# Fitting a minibinder to V-type ATP synthase subunit F

The surface covered by this binder is largely hydrophobic, formed from strands, helices, loops and the C-terminal tail of V-type ATP synthase subunit F from Candidatus Heimdallarchaeota archaeon LC_3. The binder has 92 residues and three helices. Every structure and outcome here comes from computer prediction, with nothing measured in the laboratory.

Target sequence: MRITAVADEQTCTWLKMSGIGQVHPINDPSEAGDILKQLAKDIDLAIVLITPEVAKANSRIVQANLAKKDVFPIMLELPIGETSSGLQDLISSALGIEFEL

Starting binder: VSFEELAQIIAQAILKAIIEMYLKIKIKKQKDKKSIRAFREAAEEIKDILERAARKVDEEDDDDSKKIKRRLRRYKRAAKRAWDVAIKKLKA

Backbone model:
């Protein structure tokens, strides 16, 4: 299964250099709706990485994807500007393991 | 955003993705062989991306990149541990 991204051009360039084979650069987050809807129906996708701006501008599409019965794809917001403290708690509660981030 | 900062952001996102995939499979009761195989394939691709990002940071040799390299190693270790635990729980 594949990983893709919908993000600004600069973020997409770095993601492609890191080995993500297909990226979808956009100039205006509010115009990402059509590609997000198309990606939500792609049965070969595991993860769609999105920026916070894309997620905010397309919250209905992101929420609809979360609510559907199929697990995949997961639209995952890149944690730009976030701290890692909440992630450690999530891992502990979900898996019952502890480690330091 | 600097390359080092973006690498850390990707590492955080990757670890979060492992947990989100696990929870969705478990909550939606989709522990079938197809869903577990998909989780494995996604996690292998995630590990490859994280390794490439870590190698890119290793090409930078300054004090700030050393702190980020240590952080990336922690995320890589956390991702492997989370992956191993999640797979074990999904097989049970």
């Amino acid at each position: 299964m594949r990983i893709t991204a919908v993000a600004d051009e600069q973020t997409c360039t770095w993601l492609k250099m890191s080995g993500i084979g297909q990226v979808h650069p956009i100039n205006d987050p509010s115009e990402a709706g059509d590609i997000l809807k198309q990606l939500a129906k792609d049965i070969d996708l595991a993860i769609v990485l999105i920026t916070p701006e894309v997620a905010k501008a397309n919250s209905r599409i992101v929420q609809a994807n979360l609510a559907k019965k199929d697990v995949f794809p997961i639209m995952l917001e890149l944690p730009i500007g976030e701290t890692s403290s909440g992630l450690q708690d999530l891992i502990s509660s979900a898996l019952g393991i502890e480690f330091e981030l | 955003v600097s390359f080092e900062e973006l690498a850390q952001i990707i590492a955080q996102a990757i670890l979060k993705a492992i947990i989100e995939m696990y929870l969705k499979i478990k909550i939606k009761k989709q522990k079938d062989k197809k869903s577990i195989r998909a989780f494995r394939e996604a996690a292998e691709e995630i590990k490859d991306i994280l390794e490439r990002a870590a190698r890119k940071v290793d090409e930078e040799d300054d004090d700030d990149s050393k702190k980020i390299k240590r952080r990336l190693r922690r995320y890589k270790r956390a991702a492997k541990r989370a992956w191993d635990v999640a797979i074990k729980k999904l097989k049970a």

Each step makes replacements in the current lead, the best binder so far, and is judged against it.

## 1. What does Ile46Ala do in helix 2?

Predicted affinity is higher, and the replacement is kept. Isoleucine rests against target Ile3 and Ile47, whereas alanine only grazes Ile3. Since less contact does better, the branched side chain may crowd this spot.

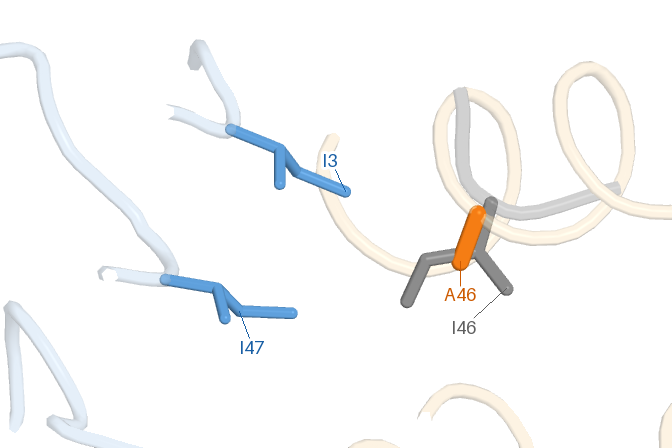
Ile46Ala near target Ile3 and Ile47, with the old side chain gray, the new one orange and target residues blue. The close-ups each come from a single predicted structure, whose polar contacts are dashed; the text follows the consensus of the predictions, so the two can differ.

## 2. How does Ile19Phe/Gln30Asn fare?

The modelled interface deteriorates, so the lead stands. In helix 1, phenylalanine keeps target Leu90 and Ile91 but trades Leu95 for Ala94. In the following loop, the shorter asparagine touches target Val71 but loses glutamine's hydrogen bond to the Lys69 backbone. Either change could be responsible.

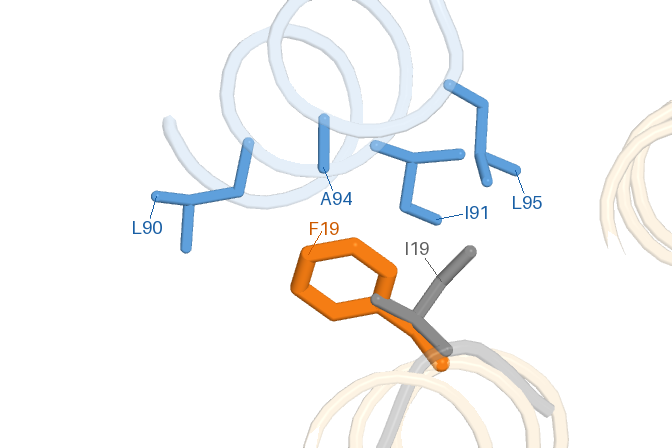
Ile19Phe among target Leu90, Ile91, Ala94 and Leu95.

## 3. What follows from Lys24Gln/Ile25Met, late in helix 1?

The pair is computed to be favorable and joins the lead. Glutamine gives up lysine's contact with target Ile74 and its hydrogen bond to the Val71 backbone, lying against Leu66 and Val71 instead. Methionine, like isoleucine, touches Val71. Binder Lys28 gains hydrogen bonds to the backbone of target Leu66 and Asp70, so the benefit may be indirect.

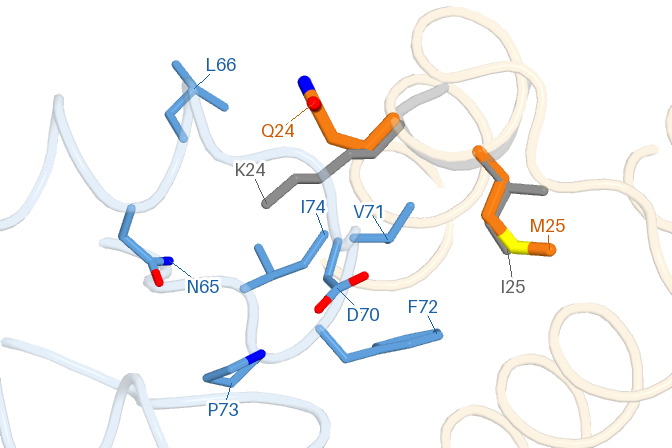
Lys24Gln/Ile25Met near target Leu66, Val71 and Ile74.

## 4. What is the effect of Leu15Arg/Phe39Ile?

Predicted affinity is far lower, and both are discarded. In helix 1, leucine sits among target Leu87, Ile91 and Leu101, while binder Phe39 in helix 2 only brushes Phe72. The variant cannot be placed reliably on the target. A charge in that oily cluster is a plausible cause, though Phe39Ile may contribute.

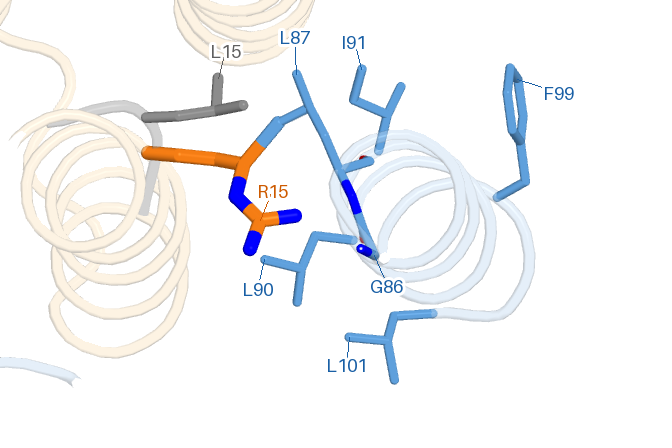
Leu15Arg beside target Leu87, Ile91 and Leu101.

## 5. How does helix 1 respond to Ile9Leu/Lys28Met?

This pair is predicted to be harmful and is dropped. Leucine retains target Pro79 and Ile80 but loses Leu78. Methionine lies along target Lys69, Asp70 and Val71, without the amino group that lets lysine bond to the backbone of Leu66, Lys68 and Asp70. Both losses could matter.

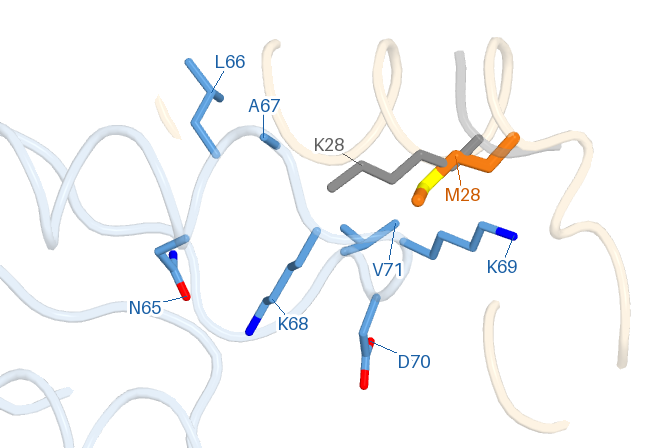
Lys28Met beside target Leu66 through Val71.

## 6. What happens with Phe39Asp alone?

The modelled interface deteriorates sharply, and phenylalanine stays. No dependable binding arrangement emerges, which the faint original contact with target Phe72 cannot explain. The ring may support the binder's own hydrophobic core, where aspartate would be costly.

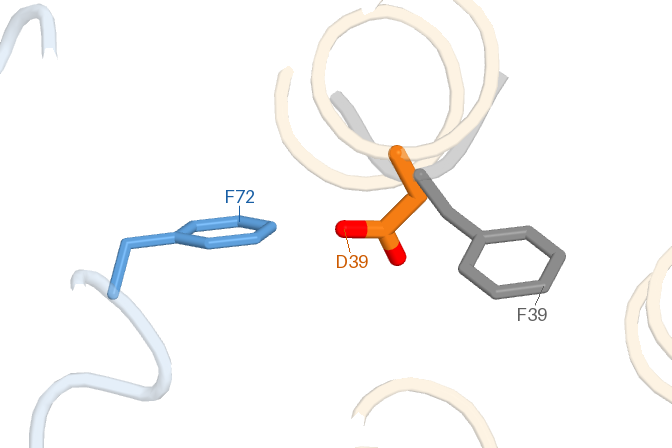
Phe39Asp near target Phe72.

## 7. Does Glu20Ile matter in helix 1?

The replacement is predicted to be harmless but brings no clear gain, so the lead is unchanged. Both side chains lean on target Ile74, suggesting that glutamate's methylene groups already supply enough nonpolar contact.

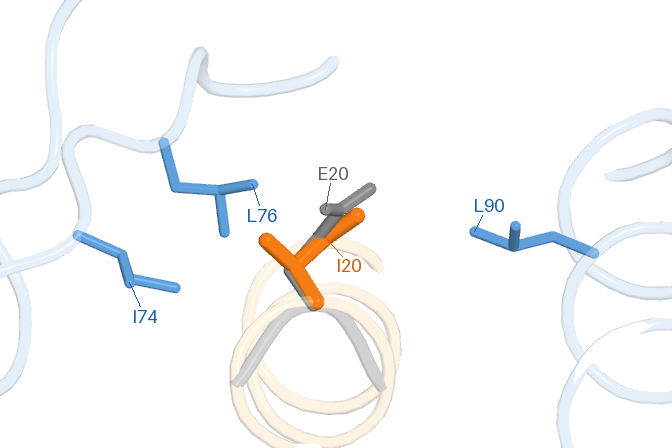
Glu20Ile near target Ile74, Leu76 and Leu90.

## 8. Where does Leu15Lys/Arg81Tyr leave the design?

Predicted affinity is much lower, and the pair is set aside. Leucine's contacts with target Leu87, Ile91 and Leu101, and arginine's with Ile97 from helix 3, give way to an uncertain placement of the binder. A charge at position 15 is again suspect, but again it has company.

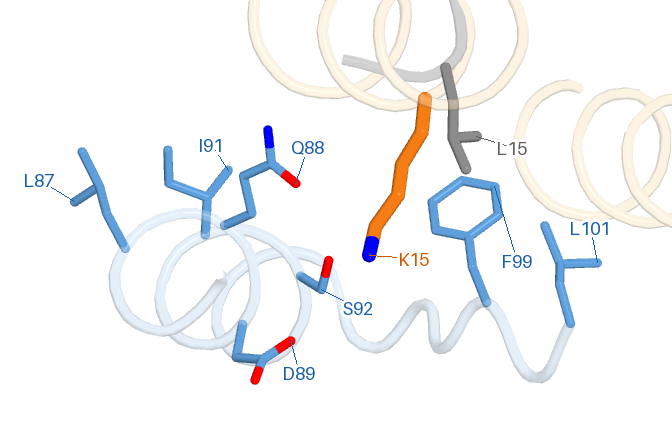
Lys replacing Leu15 near target Leu87, Ile91 and Leu101.

## 9. What does Ala82Phe/Ala86Trp do in helix 3?

The pair is computed to be unfavorable, and the alanines remain. Both barely reach target Leu95. Phenylalanine meets it properly, but tryptophan finds no consistent partner, and binder Leu15 and Ile19 lose target Leu101 and Leu95, respectively. The added bulk may displace existing packing.

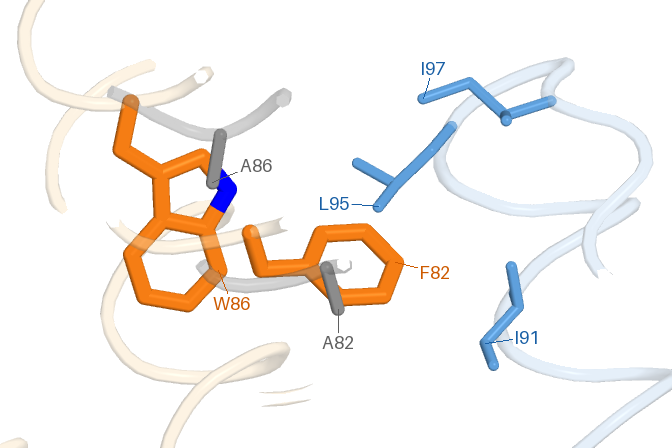
Ala82Phe/Ala86Trp near target Ile91, Leu95 and Ile97.

## 10. How does Lys28Glu/Arg74Trp compare?

Predicted affinity falls steeply, so neither is kept. From helix 3, tryptophan improves on arginine's light touch, lying against target Phe99, Glu100 and Leu101 and bonding to the Glu100 backbone. Glutamate, however, loses lysine's hydrogen bonds and would be repelled by backbone carbonyls. That may outweigh the gain, although binder Leu15 and Tyr75 also lose target Leu101.

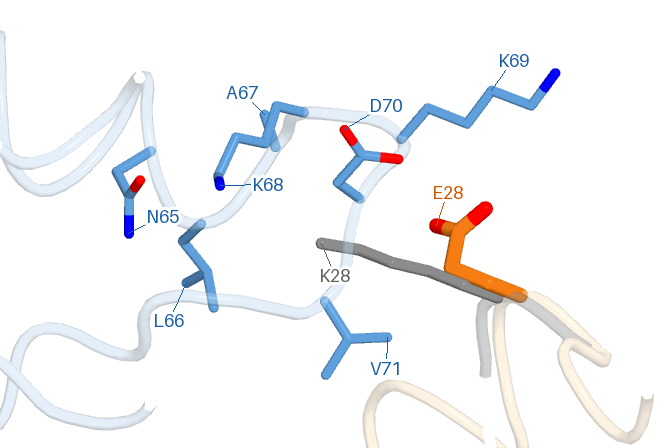
Lys28Glu beside target Leu66 through Val71.

## 11. What comes of Ala53Leu in helix 2?

Predicted affinity is about the same, and the lead stands. Leucine makes fuller contact with target Ser18, while binder Ile49 loses target Ile20. A small polar serine probably offers leucine little reward.

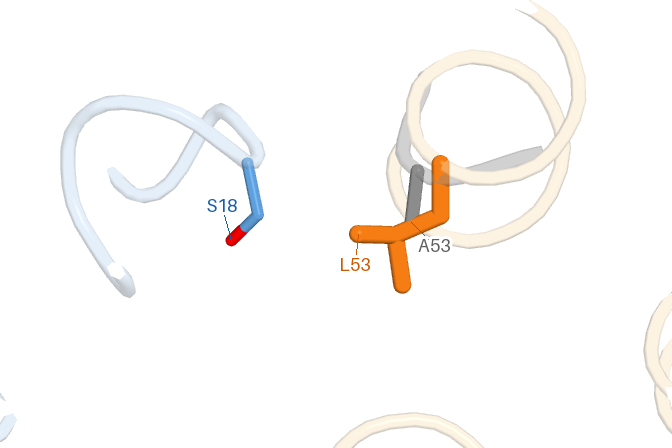
Ala53Leu near target Ser18.

## 12. What does Leu6Met/Met21Leu change in helix 1?

The modelled interface improves, and both are carried forward. Position 6 still touches target Trp14, and position 21 still meets Ile47, Phe72 and Ile74. Binder Ile10, Ala13 and Ile14 gain target Ser18, Pro79 and Ile3, respectively, although binder Lys28 and Gln30 each lose a hydrogen bond. The helix may sit better, but neither replacement can be credited alone.

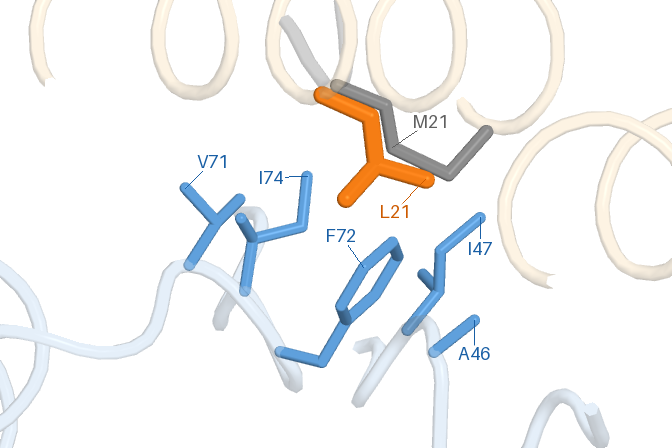
Met21Leu among target Ile47, Phe72 and Ile74.

## 13. What is the result of Leu15Glu/Arg81Glu?

The combination is predicted to be harmful and goes no further. Position 15 keeps target Leu87 but loses Ile91, and position 81 leaves Ile97 with no lasting substitute. Carboxylates probably suit these nonpolar partners poorly.

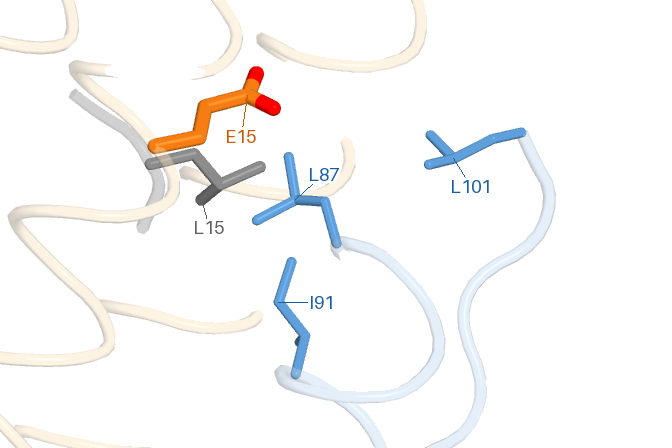
Leu15Glu near target Leu87, Ile91 and Leu101.

## 14. Does Ile10Leu make a difference in helix 1?

The effect is computed to be neutral, so isoleucine stays. Leucine keeps target Leu15 and Ser18 and adds Ile20, while binder Ala13 and Ile14 lose target Pro79 and Ile3. Contacts seem to be redistributed without net benefit.

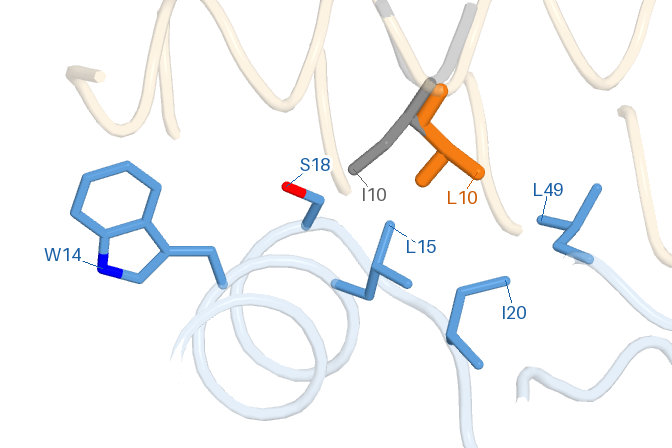
Ile10Leu near target Leu15, Ser18 and Ile20.

## 15. How does helix 2 take Ala38Leu/Ala46Phe?

Predicted affinity is lower, and the pair is rejected. Leucine keeps target Phe72 and trades Met1 for Arg2, Asp44, Leu45 and Ala46, while phenylalanine scarcely touches Ile3. Binder Glu41 gains a salt bridge to target Arg2, but the helix 1 contacts gained in step 12 vanish. Extra bulk may shift the binder.

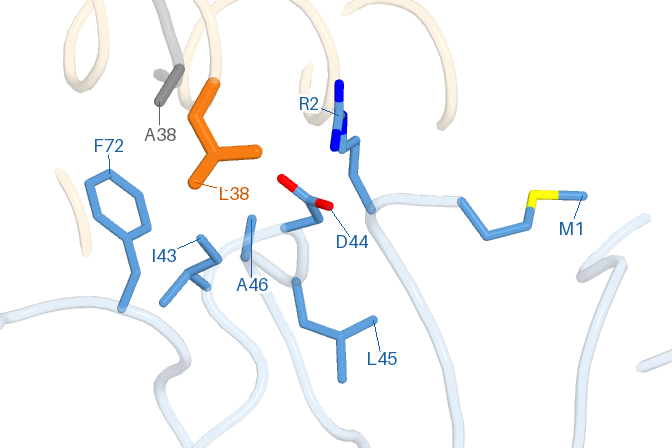
Ala38Leu near target Met1, Arg2, Asp44 and Phe72.

## 16. What about Ala46Lys?

This is computed to be strongly unfavorable, and alanine is retained. Lysine reaches target Ile47, but binder Ile10 and Ile14 lose target Ser18 and Ile3. A long, charged side chain seems ill suited to a tight hydrophobic site, consistent with step 1.

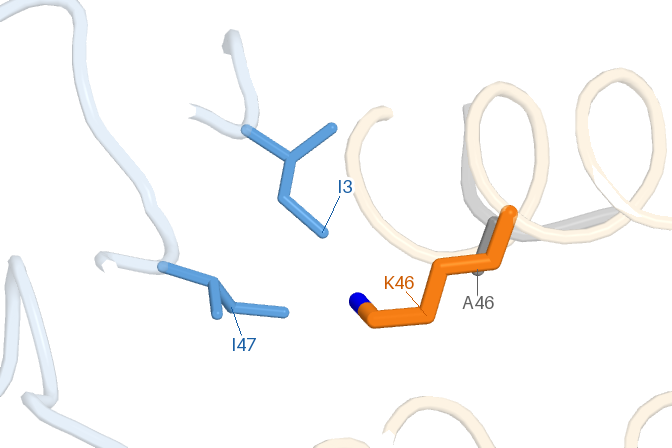
Ala46Lys near target Ile3 and Ile47.

## 17. How does Lys28Arg turn out?

The modelled interface deteriorates, so lysine stays. Arginine preserves the hydrogen bonds to the backbone of target Leu66 and Lys68 and adds one to Asp70. Its charge, however, lies close to that of target Lys68, and repulsion may outweigh the extra bond.

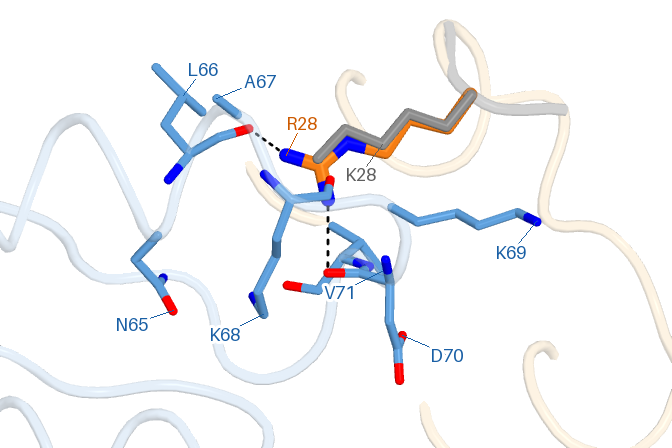
Lys28Arg beside target Leu66, Lys68 and Asp70.

## 18. What does Ala17Gly do in helix 1?

The replacement is predicted to be helpful and enters the lead. Alanine presses on target Ile47, whereas glycine only skims Ile47, Ile74 and Leu76. Binder Ile18 now reaches target Ile47, and Glu41 reaches Met1. Glycine usually destabilizes helices, but here removing a methyl group may allow a closer approach.

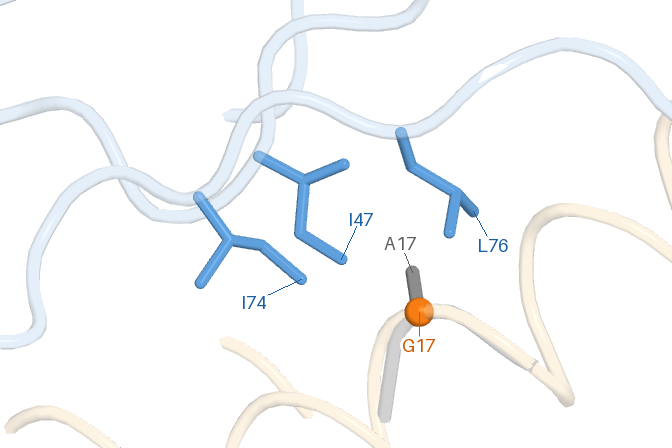
Ala17Gly facing target Ile47, Ile74 and Leu76.

## What this target wants from a binder

The best design carries Leu6Met, Ala17Gly, Met21Leu, Lys24Gln, Ile25Met and Ile46Ala. Its modelled interface is confident and far better than the starting one.

Final binder: VSFEEMAQIIAQAILKGIIELYLQMKIKKQKDKKSIRAFREAAEEAKDILERAARKVDEEDDDDSKKIKRRLRRYKRAAKRAWDVAIKKLKA

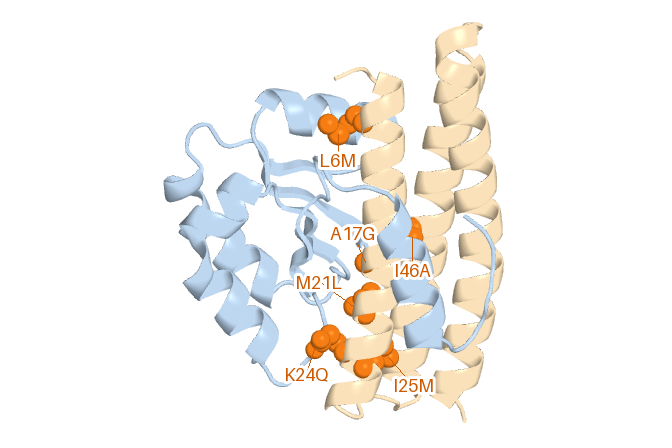
The final complex, with the target pale blue, the binder pale orange and side chains that differ from the start as orange spheres.

The predictions favor a hydrophobic face on helix 1. Binder Met6 meets target Trp14, Ile9 meets Pro79 and Ile80, and Leu21 meets Ile47, Phe72 and Ile74. Binder Leu15 and Ile19 cover the target helix bearing Leu87, Leu90, Ile91 and Leu95, assisted by Tyr75 and Val85 from helix 3.

They also favor small residues at binder positions 17 and 46, near target Ile47 and Ile3. At the target's Leu66 to Val71 stretch, lysine is the preferred donor to the backbone from position 28, flanked by Gln24, Met25 and Gln30. Positions 10, 20 and 53 tolerate the aliphatic alternatives tried.

The predictions argue against aspartate at 39, lysine at 46 and arginine at 28. On the weaker evidence of paired replacements, they also discourage charge at 15 and added bulk at 38 and 46 or at 82 and 86.